The starting design was a 72-residue minibinder that laid two helices against a largely helical face of an acyl carrier protein from Streptomyces.

Target sequence: MSDVSADFAARQESLRRNWCALLGVEEPAPEQNFFELGGDSMAAMELISRVHGETGCELPLDVLFTDGSLGELESAMR

Starting design: SSIPEIERRLRLLEERGEDIAEEDARKQARRARAGEISVEEGDRLATKTRNRMDKAYVDMQEHLERKRAEAQ

Backbone model:
Amino acid sequence: MSDVSADFAARQESLRRNWCALLGVEEPAPEQNFFELGGDSMAAMELISRVHGETGCELPLDVLFTDGSLGELESAMR
Amino acid sequence: SSIPEIERRLRLLEERGEDIAEEDARKQARRARAGEISVEEGDRLATKTRNRMDKAYVDMQEHLERKRAEAQ
């Protein structure tokens, strides 16, 4: 199925993989916060760039920089 | 990241950064008026967001300058 649900799964996988790689965590969890885990503004822009390059999805800059949680980013990608 | 992608990110920050910071500040003020947080906590949160947006822009500018120097 190559509809919205399949596209979301690819976006979620891309987000989670790059999140873990940039922050150095082994497992993603929805309560994790990008900046609390040591992410900085450059790493935030890199996350946005990597997910866009892999999936075409533009992570919402406002959600990342105001809330910063993985769960809210995933919700915004639905 | 390539130079064109860095330039794209700078344009995004330039276009959206002030609006994001202003909307966040309004959000925190509304929360303070509703009693969900103190006025001081609302101001602190809004300042934190503005600082992150400003830093992203400055860091991306410096990153672009370094990349351009490498490409000479």

All structures and binding effects described here were computed, and none was tested experimentally. The binder's first helix ran past target Met45, Ser49, Glu58 and Leu61, while its second covered target Phe35, Ser41, Met42 and Phe65. Below, residues belong to the binder unless labeled as the target's, and the parent sequence means the best design up to that point.

The first variant changed arginine 9 to phenylalanine. In the first helix, Arg9 had rested on target Met45, hydrogen bonded to target Ser49 and formed a salt bridge with target Glu58. With this mutation, the parent sequence was predicted to be outperformed. Phe9 settled against target Ala44, Met45, Leu61 and Phe65, suggesting that covering this nonpolar patch was worth more than the polar links it gave up. The mutation was carried forward.

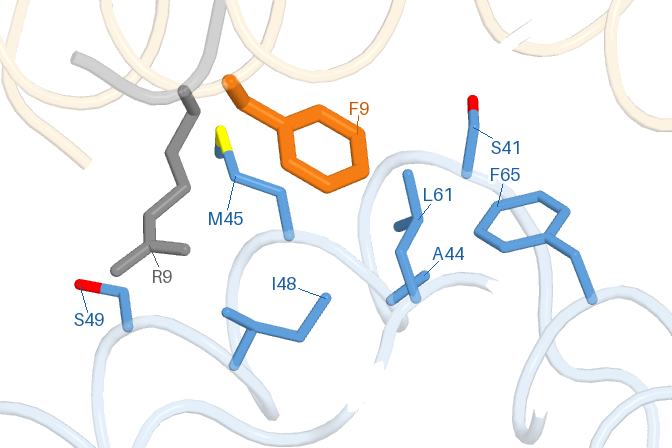
Arginine 9 to phenylalanine, with the old side chain gray, the new one orange and target residues, including Ala44, Met45, Leu61 and Phe65, blue. The close-ups each come from a single predicted structure, whose polar contacts are dashed; the text counts only contacts that most of the models share.

In the second helix, histidine 63, which lay against target Met42, was changed to tyrosine. The computational screen predicted essentially unchanged binding. Tyr63 met the same methionine, so the larger ring apparently added little, and His63 stayed.

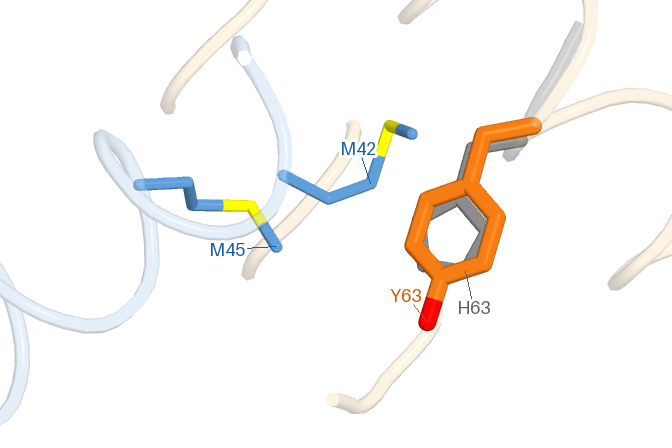
Histidine 63 to tyrosine, beside target Met42 and Met45.

Methionine 53 to leucine altered a second-helix residue in contact with target Phe65. It shifted predicted binding favorably. Leu53 kept that partner, while Arg8 gained a hydrogen bond to target His52. Leucine is less flexible than methionine and may have offered a better-organized surface, although its own contacts did not explain the gain. Leu53 joined Phe9 in the parent sequence.

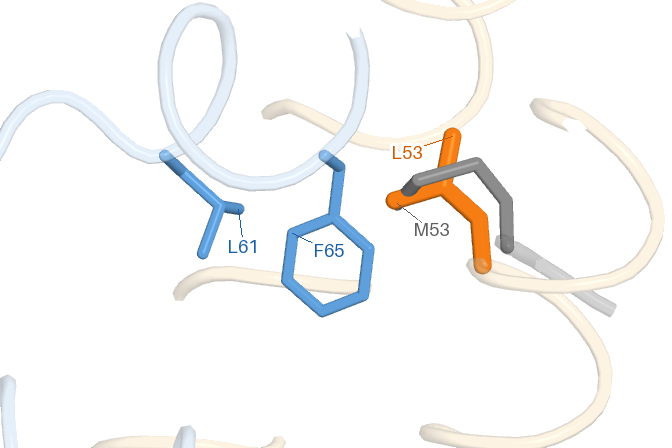
Methionine 53 to leucine, beside target Leu61 and Phe65.

Threonine 49 to leucine enlarged a second-helix residue that only grazed target Phe65 and Thr66. The predicted direction for binding was downward. Leu49 pressed against both, but Asp24 lost target Thr66 and Phe9 lost target Ala44. The added bulk may have disturbed the fit elsewhere, and Thr49 was retained.

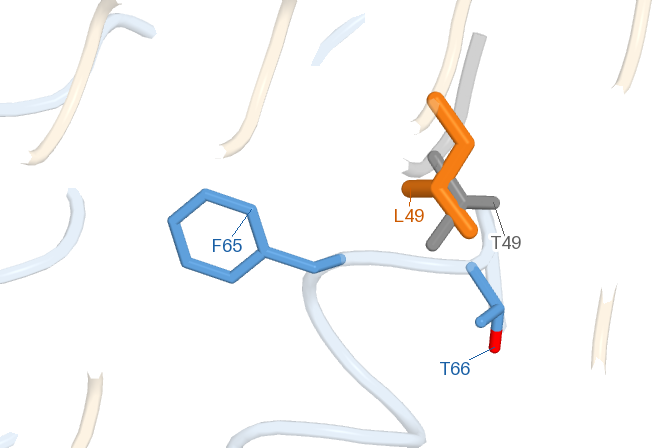
Threonine 49 to leucine, near target Phe65 and Thr66.

Methionine 60 to alanine shortened a second-helix side chain spanning target Ser41, Met42 and Met45. The mutation seemed inconsequential for modeled binding. Ala60 scarcely reached the two target methionines, which suggested that even a well-connected residue can be dispensable. With no gain to adopt, the parent sequence kept Met60.

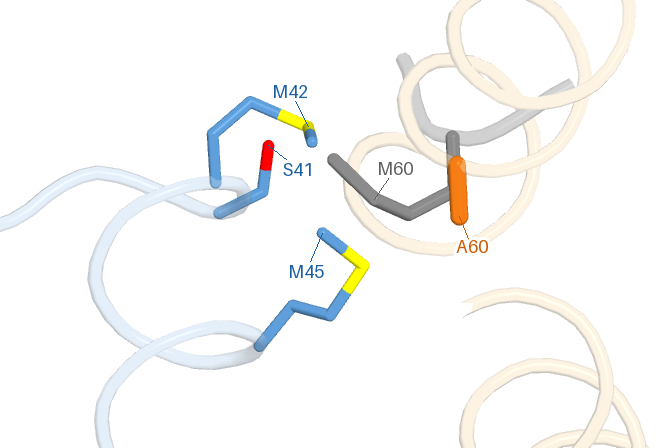
Methionine 60 to alanine, with target Ser41, Met42 and Met45.

Arginine 52, lying against target Phe35 and Phe65 from the second helix, was changed to lysine. Afterward, the binder was expected to bind about as strongly as before. Lys52 touched both rings and hydrogen bonded to the backbone of target Phe65. Either long, positive side chain apparently served, and Arg52 remained.

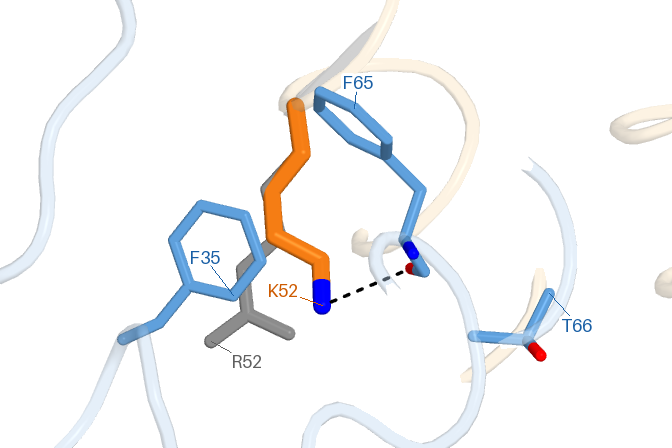
Arginine 52 to lysine, with target Phe35, Phe65 and Thr66.

One variant combined threonine 49 to tryptophan with histidine 63 to glycine. Thr49 had brushed target Phe65 and Thr66, and His63 had leaned on target Met42. The parent sequence was predicted to be the better binder by far. Trp49 contacted target Phe35, Phe65 and Thr66 and hydrogen bonded to that threonine's backbone, but Gly63 had no lasting partner and Arg8 lost target His52. Crowding at position 49 or glycine's tendency to loosen helices could have been responsible. Neither mutation was kept.

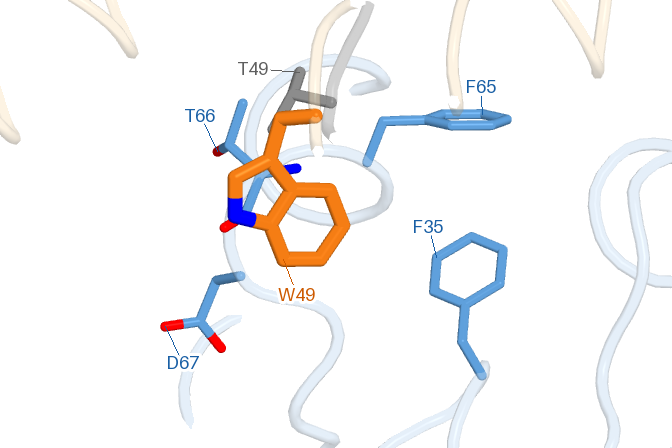
Threonine 49 to tryptophan, among target Phe35, Phe65, Thr66 and Asp67.

Leucine 13 to phenylalanine replaced a first-helix residue in faint contact with target Leu61. In the screen, it was predicted to weaken binding. Phe13 lay against target Leu61 and Phe65, so the contacts did not account for the loss. The rigid ring may have fitted awkwardly, and Leu13 stayed.

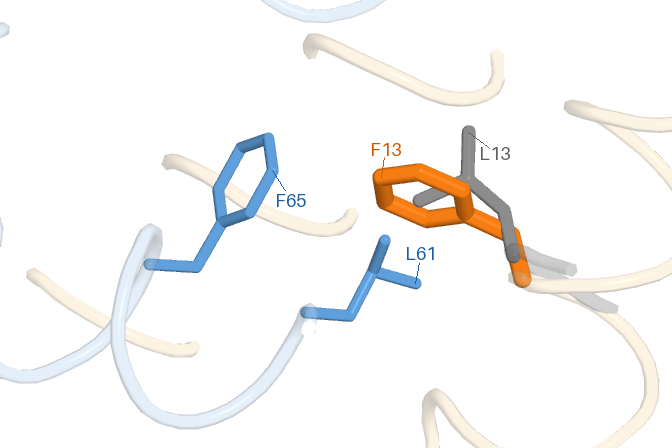
Leucine 13 to phenylalanine, facing target Leu61 and Phe65.

Arginine 16 to glutamate came with isoleucine 20 to valine, both in the first helix. Arg16 had skimmed target Leu61 and Asp62, while Ile20 sat firmly against them. Together, the mutations left predicted binding about where it was. Glu16 just reached target Leu61, and Val20 retained only target Asp62. This edge seemed tolerant, though opposing effects could have canceled, and the pair was set aside.

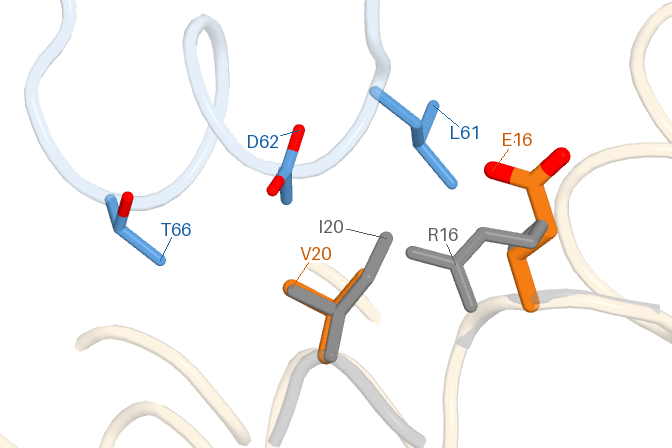
Arginine 16 to glutamate and isoleucine 20 to valine, near target Leu61, Asp62 and Thr66.

Histidine 63 to serine put a small polar group in place of the ring resting on target Met42. Computed binding moved in neither direction. Ser63 hardly met the methionine, implying, as tyrosine had, that this contact mattered little. His63 remained.

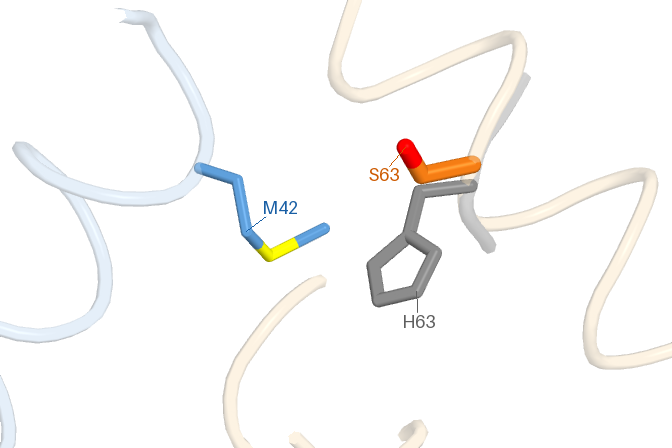
Histidine 63 to serine, next to target Met42.

Lysine 55 to arginine exchanged positive residues at a second-helix position just within reach of target Ser41. It appeared to make no difference to predicted binding. Arg55 made the same glancing contact, probably too marginal for the exchange to matter, and was not adopted.

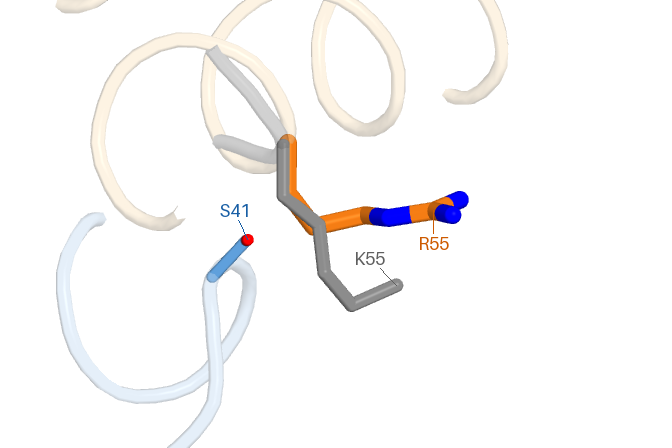
Lysine 55 to arginine, next to target Ser41.

Phenylalanine 9, by now nestled against target Ala44, Met45 and Ile48, was changed to methionine. Following this mutation, modeled binding was about as strong as before. Met9 still covered target Met45 and Ile48, suggesting that the patch called for nonpolar bulk but not necessarily a ring. The parent sequence kept Phe9.

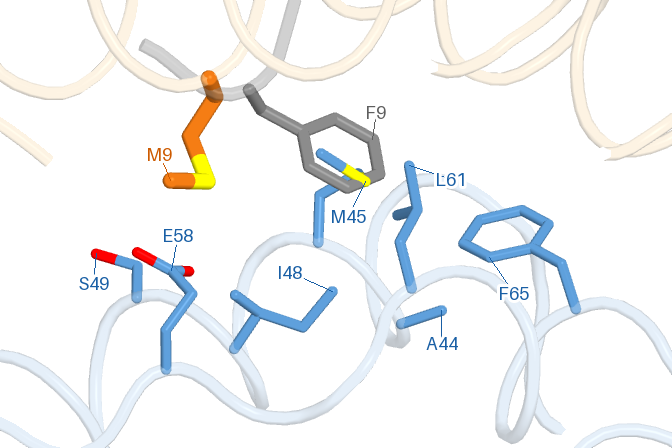
Phenylalanine 9 to methionine, with target residues including Ala44, Met45 and Ile48.

Isoleucine 20 to methionine was paired with aspartate 24 to lysine. In the first helix, Ile20 had contacted target Leu61 and Asp62, and Asp24 target Thr66. The prediction left the parent sequence as the better binder. Met20 kept the old partners and added target Thr66, whose backbone accepted a hydrogen bond from Lys24. However, Arg8 lost target His52 and Phe9 lost target Ala44. The longer side chains may have shifted the helix, but neither could be blamed alone, and both were dropped.

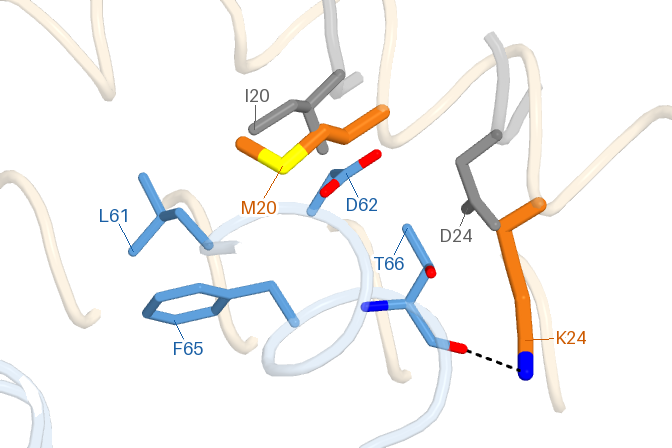
Isoleucine 20 to methionine and aspartate 24 to lysine, with target Leu61, Asp62, Phe65 and Thr66.

Serine 1 to proline accompanied phenylalanine 9 to tryptophan. Ser1, in the N-terminal loop, had touched target Met45, and Phe9 target Ala44, Met45 and Ile48. The screen predicted much weaker binding. Pro1 only brushed target Met42 and Glu46, while Trp9 lay on target Met42, Met45 and Glu46 and hydrogen bonded to target Ser49. This more polar setting may have suited the ring poorly, although proline's share was unknown. The pair was discarded.

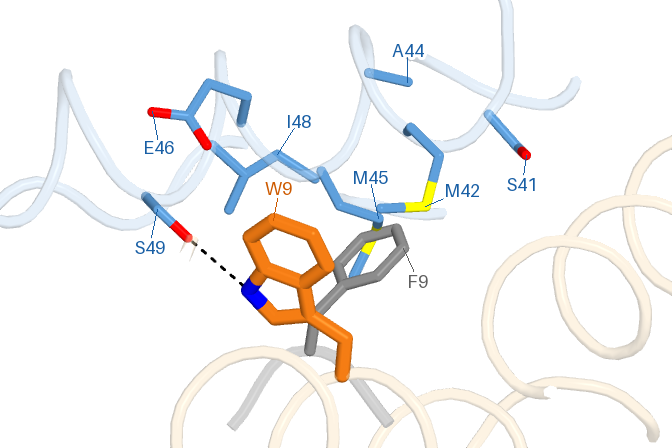
Phenylalanine 9 to tryptophan, with target residues including Met42, Met45, Glu46 and Ser49.

Arginine 52 to glutamate reversed the charge of the residue lying across target Phe35 and Phe65. It shifted computed binding unfavorably. Glu52 still touched both rings. Since lysine had been tolerated, charge was the likely cause, on a part of the target that carries Asp62 and Asp67. Arg52 was retained.

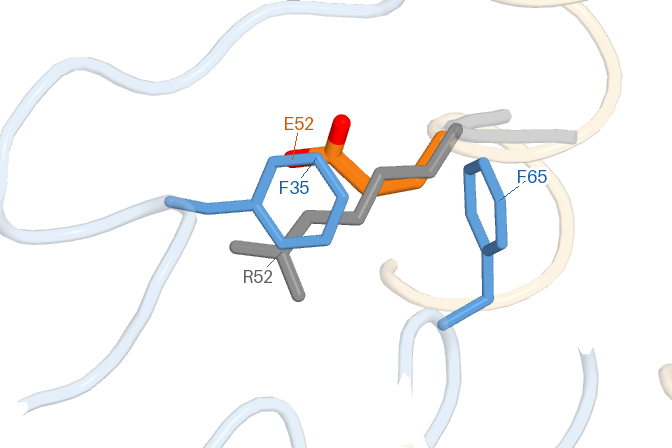
Arginine 52 to glutamate, against target Phe35 and Phe65.

Glutamate 5 to leucine changed a first-helix residue that lightly touched target Met45 and Ser49. The mutation seemed neutral for predicted binding. Leu5 engaged both more fully, while Ser1 lost target Met45 and Arg8 lost target His52. Gains and losses may have balanced, and Glu5 stayed.

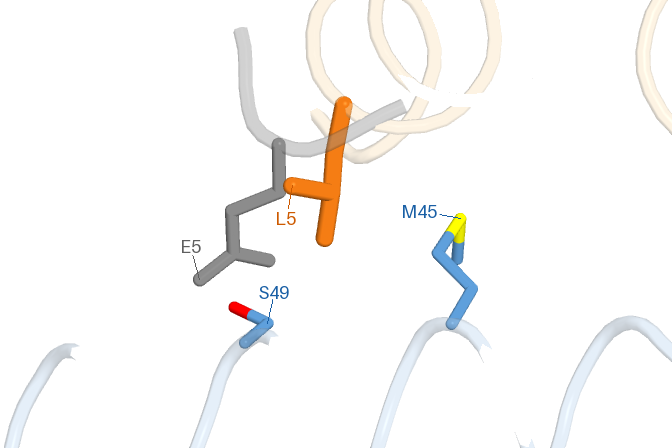
Glutamate 5 to leucine, beside target Met45 and Ser49.

Arginine 8 to lysine replaced a first-helix residue that rested on and hydrogen bonded to target His52 and formed a salt bridge with target Glu58. The resulting binder was expected to bind about as well as before. Lys8 held no persistent contact, so those polar links probably contributed little, perhaps because water competed for them. Arg8 was left in place.

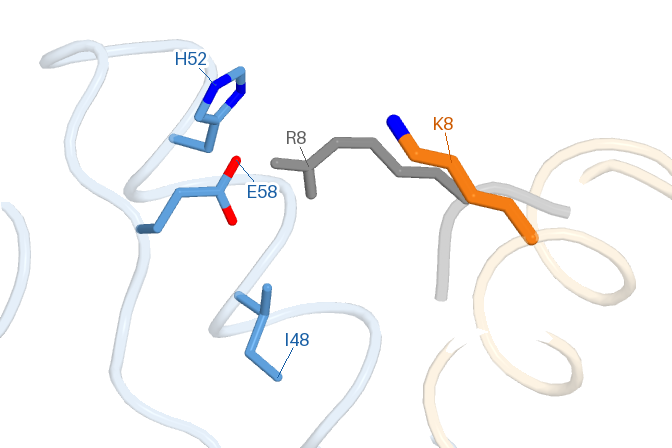
Arginine 8 to lysine, near target Ile48, His52 and Glu58.

Phenylalanine 9 to tryptophan was combined with lysine 48 to arginine. Phe9 had covered target Ala44, Met45 and Ile48, whereas Lys48, in the second helix, had no stable partner. This variant was predicted to outperform the parent sequence. Trp9 spanned target Ala44, Met45, Ile48, Leu61 and Phe65 and hydrogen bonded to target Ser41, while Arg48 grazed target Thr66 and Asp67. The indole sat differently than it had alongside Pro1, plausibly filling the nonpolar patch while satisfying its polar NH group. Neither mutation was tried alone, so credit went to the pair, and both were kept.

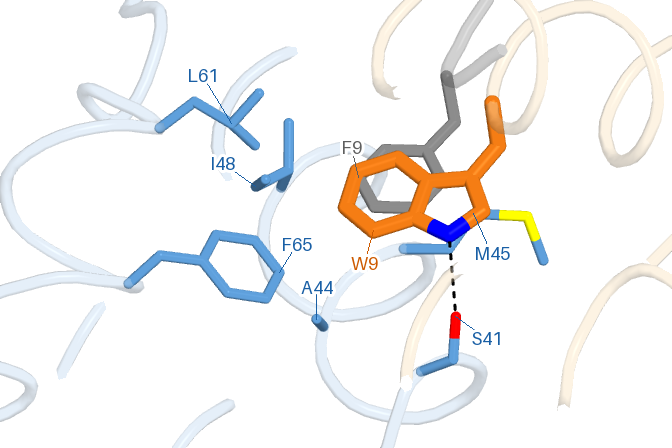
Phenylalanine 9 to tryptophan, among target Ser41, Ala44, Met45, Ile48, Leu61 and Phe65.

The best design thus differed from the start by Trp9, Arg48 and Leu53. It was predicted to bind far better than the starting design, with a confidently modeled interface.

Final design: SSIPEIERWLRLLEERGEDIAEEDARKQARRARAGEISVEEGDRLATRTRNRLDKAYVDMQEHLERKRAEAQ

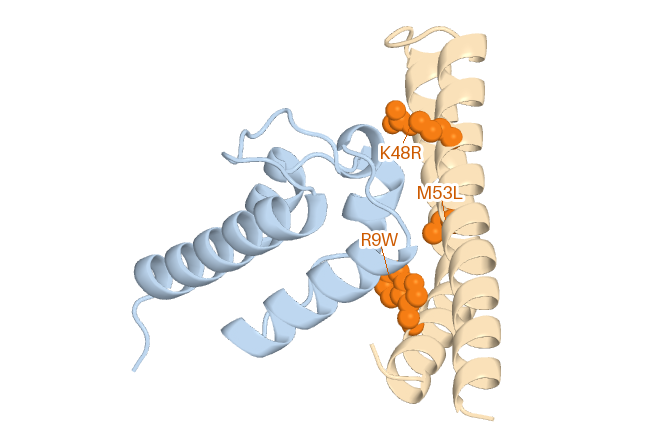
The whole final complex, with the target pale blue, the binder pale orange and side chains that differ from the start as orange spheres.

For this target, the predictions favored a binder that covered the nonpolar surface formed by target Ala44, Met45, Ile48, Leu61 and Phe65. Position 9 called for a large hydrophobic side chain: phenylalanine beat arginine, methionine matched phenylalanine, and tryptophan did best when paired with Arg48 but poorly with Pro1. Around target Phe65, the models preferred leucine to methionine at 53, and a long, positive side chain at 52. Positions 5, 8, 55, 60 and 63 tolerated the single substitutions tried.

The predictions argued against bulk at 49, phenylalanine at 13, a negative charge at 52, and methionine at 20 together with lysine at 24. Several of these added contacts yet lowered predicted binding, so the favored arrangement was a well-seated hydrophobic residue at 9, with the more modest Leu13 and Thr49 left as they were.